The binder covered a patch of β-strands and an adjoining loop on small ribosomal subunit protein bS6 from Candidatus Beckwithbacteria, a surface where aromatic and aliphatic side chains lay among charged ones.

Target sequence: MSSYELTLVFREDTKDAQSQAKTLVAGIIKTTKVWGVRDLAYPIMGQKRGNYFHLELELEPNQVAPLDKTIRQNDAILRHLLISQA

Starting antibody Fv: VH: QVQLQQSGPRLVRPSQTLSLTCAISGDSISSSANAWSWIRQSPSRGLEWLGRTLYIIALINDYAVSVKSRITVNPDTSRNQFTLQLNSVTPEDTALYYCARESIPGGPDLLYLDYWGQGTLVTVSS VL: QSALTQPASVSGSPGQSITISCTGTSSDDVNLDYVSWYQQHPDKAPKVLLYEVSKRPSGVSSRFSGSKSGNTASLTISGLQAEDQADYHCSSLTSSHETVFGGGTKLTVL

Co-folded model of the target and the binder:
Amino acid sequence: MSSYELTLVFREDTKDAQSQAKTLVAGIIKTTKVWGVRDLAYPIMGQKRGNYFHLELELEPNQVAPLDKTIRQNDAILRHLLISQA
Amino acid sequence: QVQLQQSGPRLVRPSQTLSLTCAISGDSISSSANAWSWIRQSPSRGLEWLGRTLYIIALINDYAVSVKSRITVNPDTSRNQFTLQLNSVTPEDTALYYCARESIPGGPDLLYLDYWGQGTLVTVSS
Amino acid sequence: QSALTQPASVSGSPGQSITISCTGTSSDDVNLDYVSWYQQHPDKAPKVLLYEVSKRPSGVSSRFSGSKSGNTASLTISGLQAEDQADYHCSSLTSSHETVFGGGTKLTVL
Repeated sequence: MSSYELTLVFREDTKDAQSQAKTLVAGIIKTTKVWGVRDLAYPIMGQKRGNYFHLELELEPNQVAPLDKTIRQNDAILRHLLISQA
Repeated sequence: QVQLQQSGPRLVRPSQTLSLTCAISGDSISSSANAWSWIRQSPSRGLEWLGRTLYIIALINDYAVSVKSRITVNPDTSRNQFTLQLNSVTPEDTALYYCARESIPGGPDLLYLDYWGQGTLVTVSS
Repeated sequence: QSALTQPASVSGSPGQSITISCTGTSSDDVNLDYVSWYQQHPDKAPKVLLYEVSKRPSGVSSRFSGSKSGNTASLTISGLQAEDQADYHCSSLTSSHETVFGGGTKLTVL
């Protein structure tokens, strides 16, 4: 397994967003940080605010693309960033 | 090696907009490792943080509640600078204004002000 | 009005240790695990001394140390020197992502 960082921006009104974030990951979650609801300088998909979560993950390389796809299909998620840790 | 150089008018009339610019050298405003803030200082209120701009996937502005209705902090990536606009000023906005870099070593919950501009004394008077 | 309370002034003699406190008015609003400390000499911008309670940036003397107990963070200056005479500010982050400062402490070296 390799280390990854995942930042997620949920719609402000997403119910149980932290539980949804954890449910998306098939690998090992090392840490979860709640960065909170933040004001966006420009709206994203009509939303003026976003709910930010930061996860440190352990994933197999073949789990990365399926995770990215699952996130992109989730209508509650405005943006995400998945970065490998060197 | 990081330097913050402030510029802008030192006298502003009541009801006008206070505008200041902070030029950055030795670092990039686009860096996700840092946020960029305005702070002011007066004898009556001490140090007062006003707002910040930072980029985490999207551009975020955080503003102090006391000024949130009047403040805008704008990054300018092409000039490697950021600006403060404070609308509808009164004499109570008279203060020494600083720009500063906020380092983010562990994410946006852990911020500290590691580089400060030289300060600009702005007087709001008729 | 400040979420962080500092004594207005402290004093000490050269060679002594002194401690400056920074107390949160509500632990739910301000997280002292993220407290930082700044030194400000007259007519100068503040300079960071400590962050995350006790971490020193490169170039800051080990005479400056920090601690936290309950809802109070502390800055300790050991081996007090004349050039330590300055204003000292604590700062932290609120749950609404605002940076807040204490009212400041004037240190006089006798």

Both the complexes and the binding outcomes described here were computed, and none was measured. Binder residues carry the label VH or VL and are numbered sequentially along each chain. Each design was made from the best one so far, called the template.

The first design carried VH p.Ile57Val in CDR-H2, where isoleucine had rested against target Thr7, Arg79, His80 and Leu81. Predicted affinity stood above that of the template, and the mutation was kept. Valine held the same partners and added target Val9, suggesting that the smaller β-branched side chain settled more comfortably against these strands.

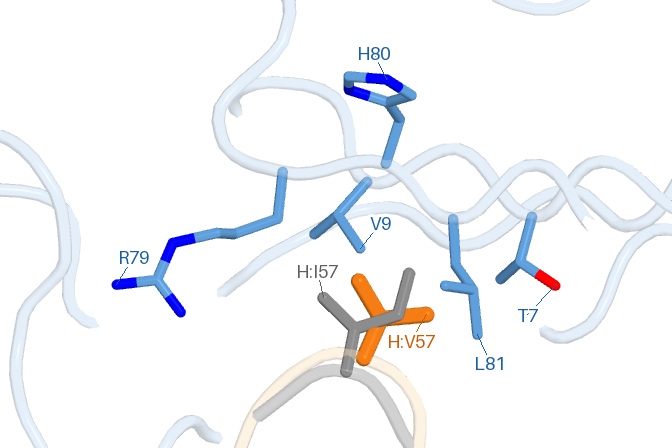
VH p.Ile57Val is shown with the old side chain in gray, the new one in orange, and target Thr7, Val9, Arg79, His80 and Leu81 in blue. Only one of the repeated predictions is pictured each time, with dashes for its possible hydrogen bonds; the text goes by what most predictions agree on, which may be fewer bonds.

Next came VH p.Ala58Ile, at an alanine that had only grazed target Leu40, Ile44, Tyr52 and Arg79. Relative to the template, modelled affinity was sharply lowered, and alanine stayed. Isoleucine pressed against target Val9, Leu40, Ile44 and Arg79, so the fuller contact may have amounted to crowding in a space suited to a methyl group.

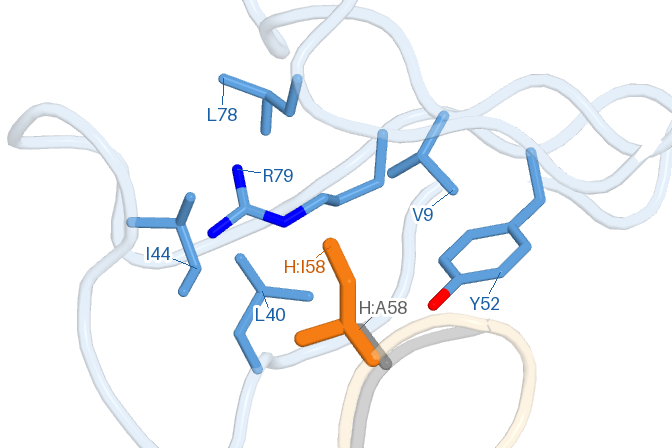
VH p.Ala58Ile is shown among target Val9, Leu40, Ile44, Tyr52, Leu78 and Arg79.

In CDR-H3, VH p.Pro108Phe replaced a proline that lay on target Trp35. The mutation compromised predicted affinity and was dropped. Phenylalanine still met the tryptophan, and VH Asp109 gained a salt bridge to target Lys33, so the contacts did not explain the loss. Proline's restraint on the loop backbone may have mattered.

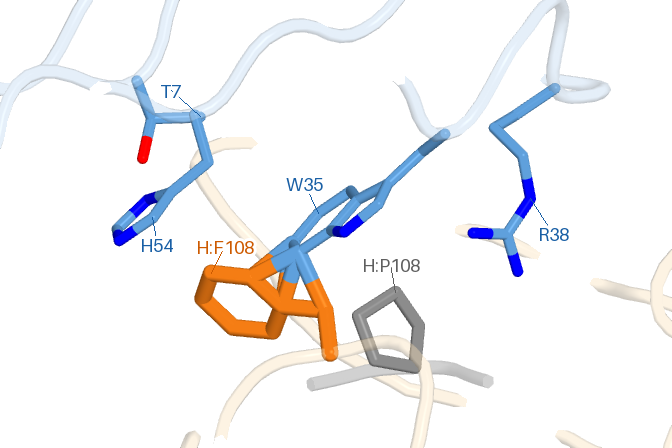
VH p.Pro108Phe is shown with target Thr7, Trp35, Arg38 and His54.

One design combined VH p.Ile56Glu, VH p.Ile60Met and VL p.His97Tyr. VH Ile56 had contacted target Trp35 and Tyr52, with a backbone hydrogen bond to the latter. VH Ile60 had touched target Arg38 and Tyr52, and VL His97 the same arginine. Computed affinity fell far below that of the template, which was retained. The binder could no longer be placed reliably. A carboxylate on an aromatic patch was a plausible cause, although no mutation was tested alone.

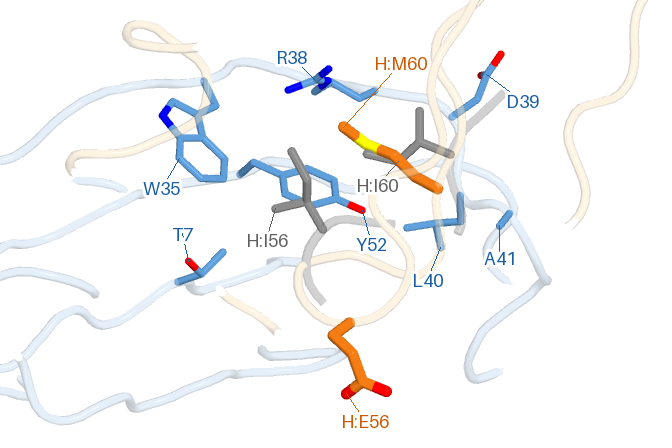
VH p.Ile60Met and VH p.Ile56Glu are shown with target residues including Trp35, Arg38 and Tyr52.

The following design introduced VH p.Leu54Val, at a CDR-H2 leucine in marginal contact with target Arg38. Expected affinity was lowered relative to the template, so leucine remained. Valine made no consistent contact with the target, and the longer side chain may have been needed to reach the arginine or support the loop.

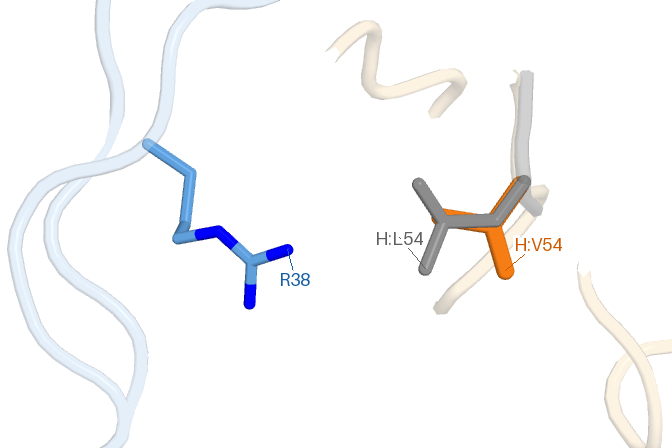
VH p.Leu54Val is shown beside target Arg38.

VH p.Pro108Thr put a small polar residue in place of the proline on target Trp35. The mutation severely compromised modelled affinity and was discarded. Threonine lay against target Lys33 instead. Since phenylalanine had also fared poorly while keeping the tryptophan contact, the shared cost was probably the loss of proline's rigid ring.

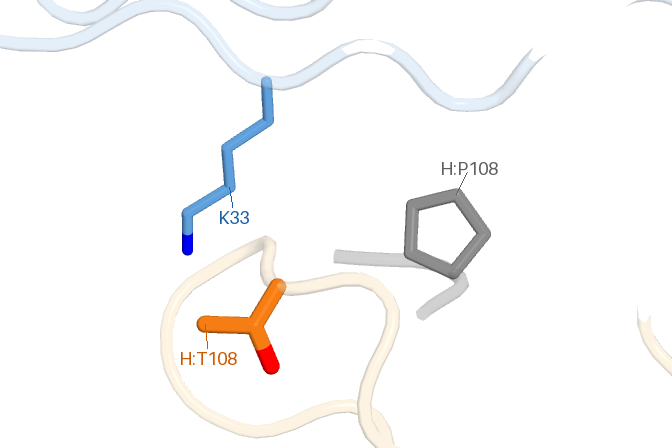
VH p.Pro108Thr is shown near target Lys33, with the old binder laid onto the new pose.

VH p.Leu59Phe altered a CDR-H2 leucine that touched target Ala41 and shared a main-chain hydrogen bond with it. Predicted affinity rose above that of the template, and this design took its place. Phenylalanine kept the hydrogen bond but gave up the packing. VH Asn61 and framework VH Pro75 now rested on target Ala41, and the proline gained a backbone hydrogen bond to target Tyr42. The benefit therefore seemed indirect, arising from closer seating against the target loop.

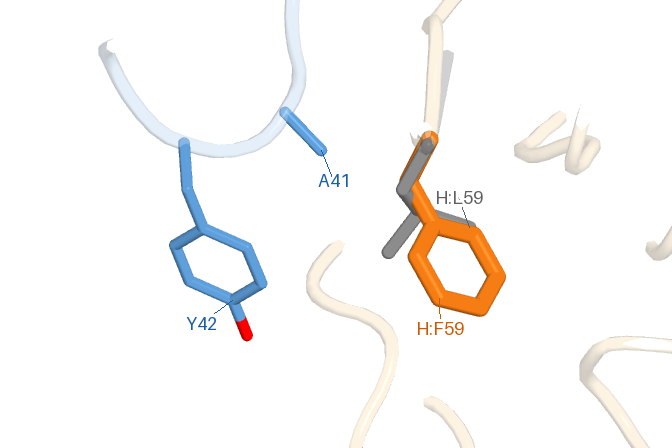
VH p.Leu59Phe is shown with target Ala41 and Tyr42.

Then came VH p.Ile60Glu, at an isoleucine that lay across target Arg38, Asp39 and Tyr52. Relative to the template, computed affinity was greatly lowered, and isoleucine was retained. No dependable binding arrangement emerged. Despite the nearby arginine, this site apparently called for nonpolar packing, and glutamate may have paid for shedding water beside an aspartate.

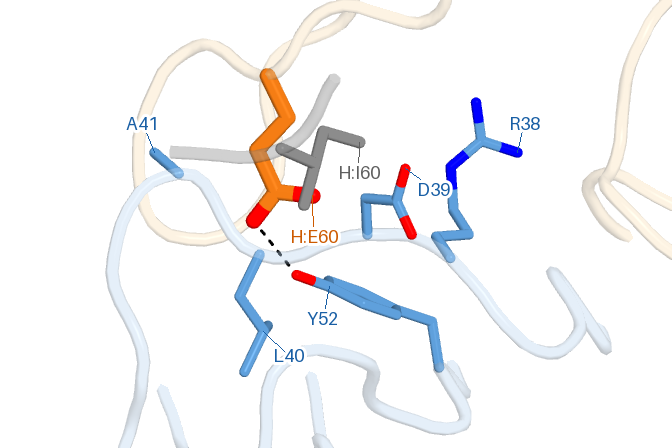
VH p.Ile60Glu is shown with target Arg38, Asp39, Leu40, Ala41 and Tyr52.

VH p.Pro105Gly, VH p.Gly107Ile and VH p.Leu110Ile together changed CDR-H3 residues that had no lasting contact with the target. The mutations boosted predicted affinity, and all three entered the template. Only VH Ile107 reached the target, settling on its Trp35. Covering the indole with an aliphatic side chain was a likely benefit, but it could not be separated from the effects of the other two mutations on the loop.

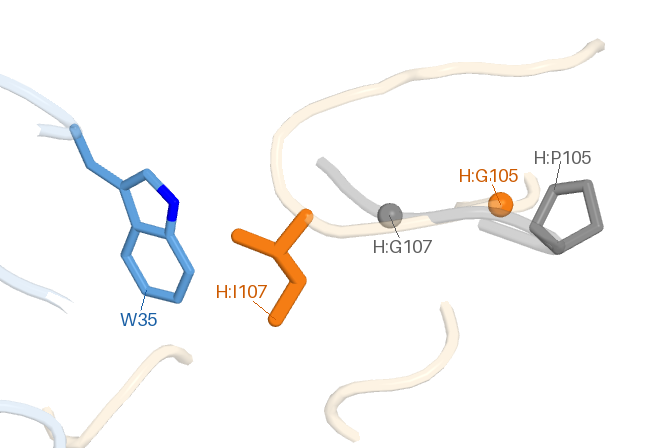
VH p.Gly107Ile and VH p.Pro105Gly are shown with target Trp35.

Another design joined VH p.Val57Leu, VH p.Phe59Trp and VH p.Ile107Gly. The valine had contacted target Thr7, Val9, Arg79, His80 and Leu81, the phenylalanine backbone had bonded to target Ala41, and the isoleucine had covered target Trp35. Modelled affinity stood below that of the template, and none was kept. Leucine preserved valine's partners, while tryptophan kept the backbone bond and reached target Tyr42. However, glycine scarcely met target Trp35, and VH Pro75 lost its packing against target Ala41 and Tyr42. Either loss could have contributed.

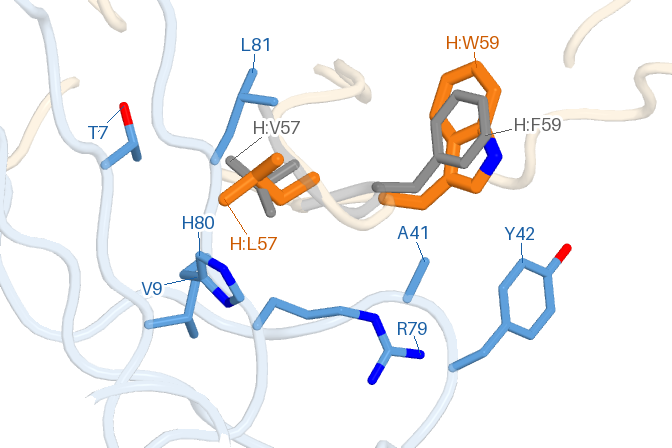
VH p.Val57Leu and VH p.Phe59Trp are shown with target Thr7, Val9, Ala41, Tyr42, Arg79, His80 and Leu81.

The reversion VH p.Val57Ile followed, replacing the valine seated on target Thr7, Val9, Arg79, His80 and Leu81. Expected affinity was lowered relative to the template, so valine stayed. The contact with target Val9 disappeared, mirroring the first design and supporting the idea that one extra carbon spoiled the fit.

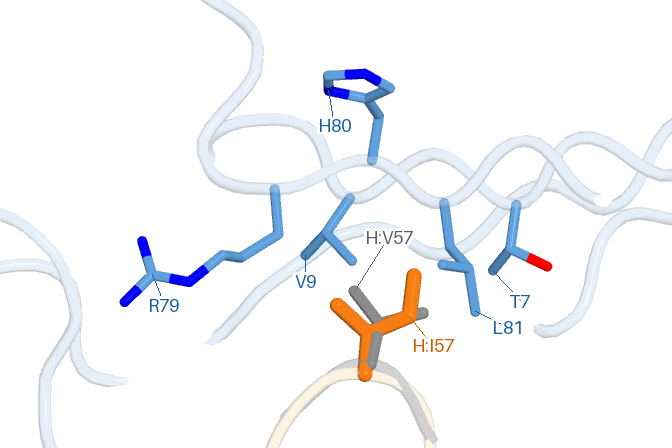
VH p.Val57Ile is shown with target Thr7, Val9, Arg79, His80 and Leu81.

VH p.Gly106Asp added a charge at a CDR-H3 glycine that had no regular target partner in the template. The mutation largely spared predicted affinity but was not adopted. Aspartate only brushed target Lys33, while VH Ile60 picked up contact with target Asp39. Opposite charges meeting so loosely probably offered little.

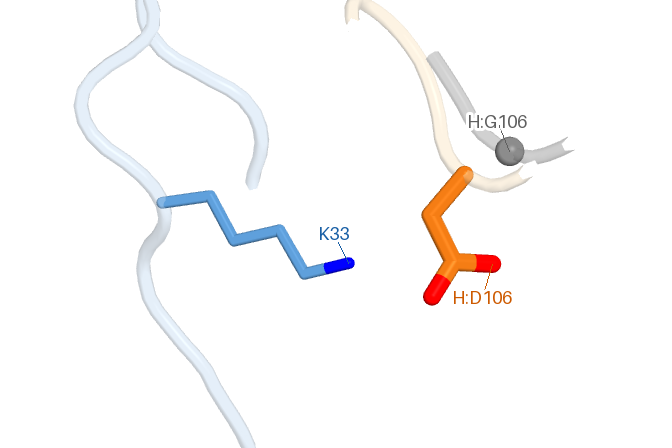
VH p.Gly106Asp is shown near target Lys33.

VH p.Ser103Gln lengthened a CDR-H3 residue that made no persistent target contact. Computed affinity stood about level with that of the template, which was unchanged. Glutamine found no partner either, presumably remaining out of reach. Contact between VH Ile60 and target Asp39 appeared again, without evident benefit.

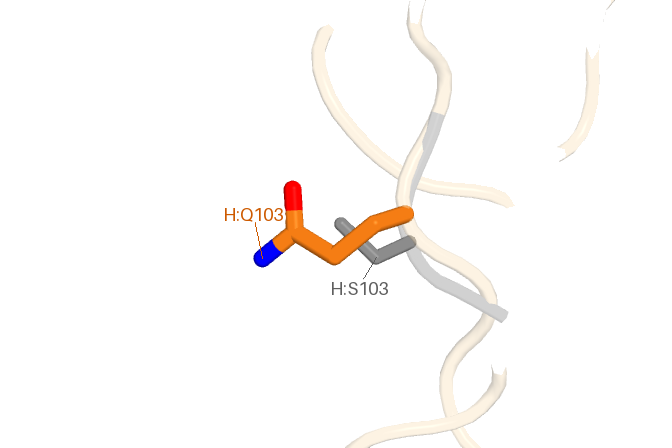
VH p.Ser103Gln is shown with no target residue close enough to draw.

In CDR-H1, VH p.Asn34Tyr replaced an asparagine that did not steadily engage the target. Modelled affinity was neither appreciably raised nor lowered, and the template was retained. Tyrosine likewise stayed off the interface. VH Ile107 gained a backbone hydrogen bond to target Trp35, apparently of little net value.

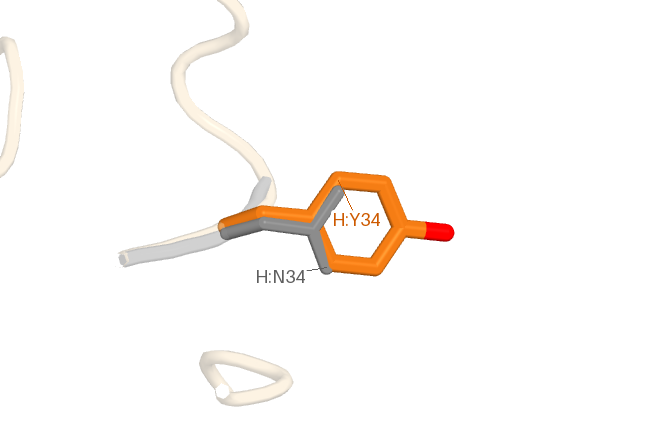
VH p.Asn34Tyr is shown without target residues, none being near enough.

VH p.Asn61Asp changed a CDR-H2 asparagine that rested on target Ala41 and shared a main-chain hydrogen bond with target Asp39. The mutation heavily compromised predicted affinity and was rejected. Both contacts survived and the side chains were similar in shape, which pointed to charge: the new carboxylate was probably repelled by target Asp39.

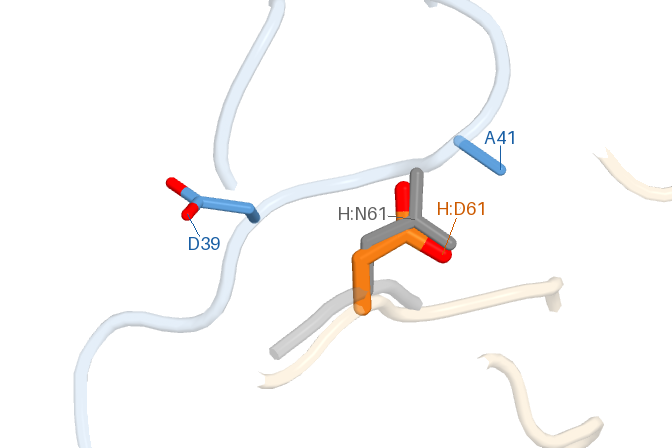
VH p.Asn61Asp is shown with target Asp39 and Ala41.

VH p.Ile104Leu exchanged isomers at a CDR-H3 position lacking stable target contact. Expected affinity stood roughly level with that of the template, and isoleucine remained. Leucine formed no stable contact either, consistent with a conservative change away from the interface.

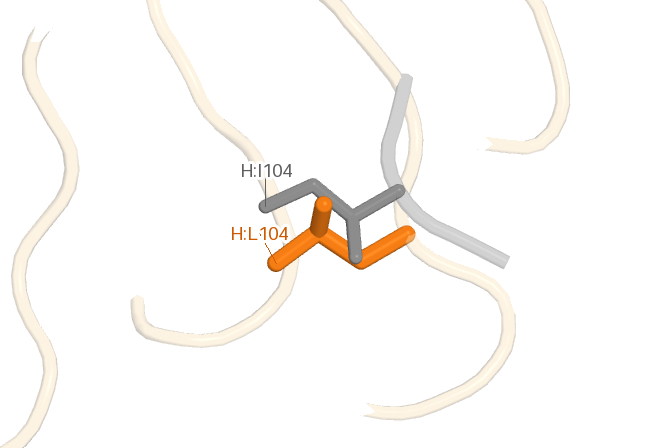
VH p.Ile104Leu is shown with no target residue in drawing range.

The best design overall carried p.Ile57Val, p.Leu59Phe, p.Pro105Gly, p.Gly107Ile and p.Leu110Ile, all in VH. Its predicted affinity was far above that of the starting antibody, and its interface was modelled with confidence.

Final sequences: VH: QVQLQQSGPRLVRPSQTLSLTCAISGDSISSSANAWSWIRQSPSRGLEWLGRTLYIVAFINDYAVSVKSRITVNPDTSRNQFTLQLNSVTPEDTALYYCARESIGGIPDILYLDYWGQGTLVTVSS VL: QSALTQPASVSGSPGQSITISCTGTSSDDVNLDYVSWYQQHPDKAPKVLLYEVSKRPSGVSSRFSGSKSGNTASLTISGLQAEDQADYHCSSLTSSHETVFGGGTKLTVL

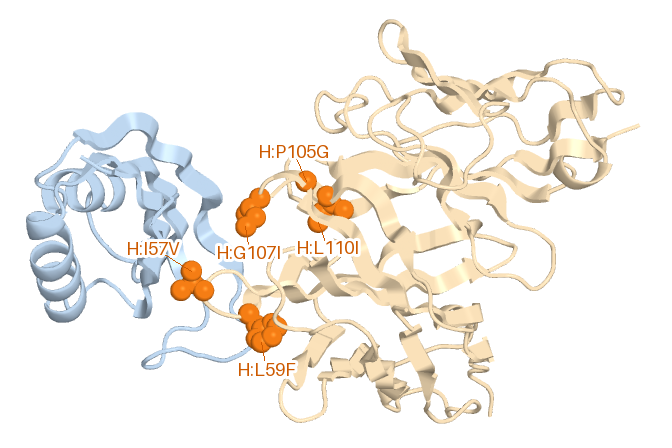
The whole final complex is shown with the target in pale blue, the binder in pale orange, and side chains that differ from the start as orange spheres.

The predictions favored an interface carried by CDR-H2, with nonpolar side chains of closely matched size. VH Ile56 covered target Trp35 and Tyr52, and VH Ile60 covered target Arg38 and Tyr52. Valine was preferred to isoleucine at VH 57, beside target Val9, and alanine to isoleucine at VH 58. VH Phe59 and a neutral VH Asn61 paired their backbones with target Ala41 and Asp39, while VH Pro75 lay against the target loop. Around this core, VH Asp62 and VH Lys68 formed salt bridges with target Arg38 and Asp39, respectively, and VL His97 leaned on the arginine. In CDR-H3, the favored loop placed VH Ile107 on target Trp35 and kept VH Pro108, probably for its shape.

The predictions disfavored acidic residues at VH 60 and 61, and possibly at VH 56, as well as added bulk at VH 58, shortening of VH Leu54 and replacement of VH Pro108. Single mutations at positions that did not engage the target made little difference.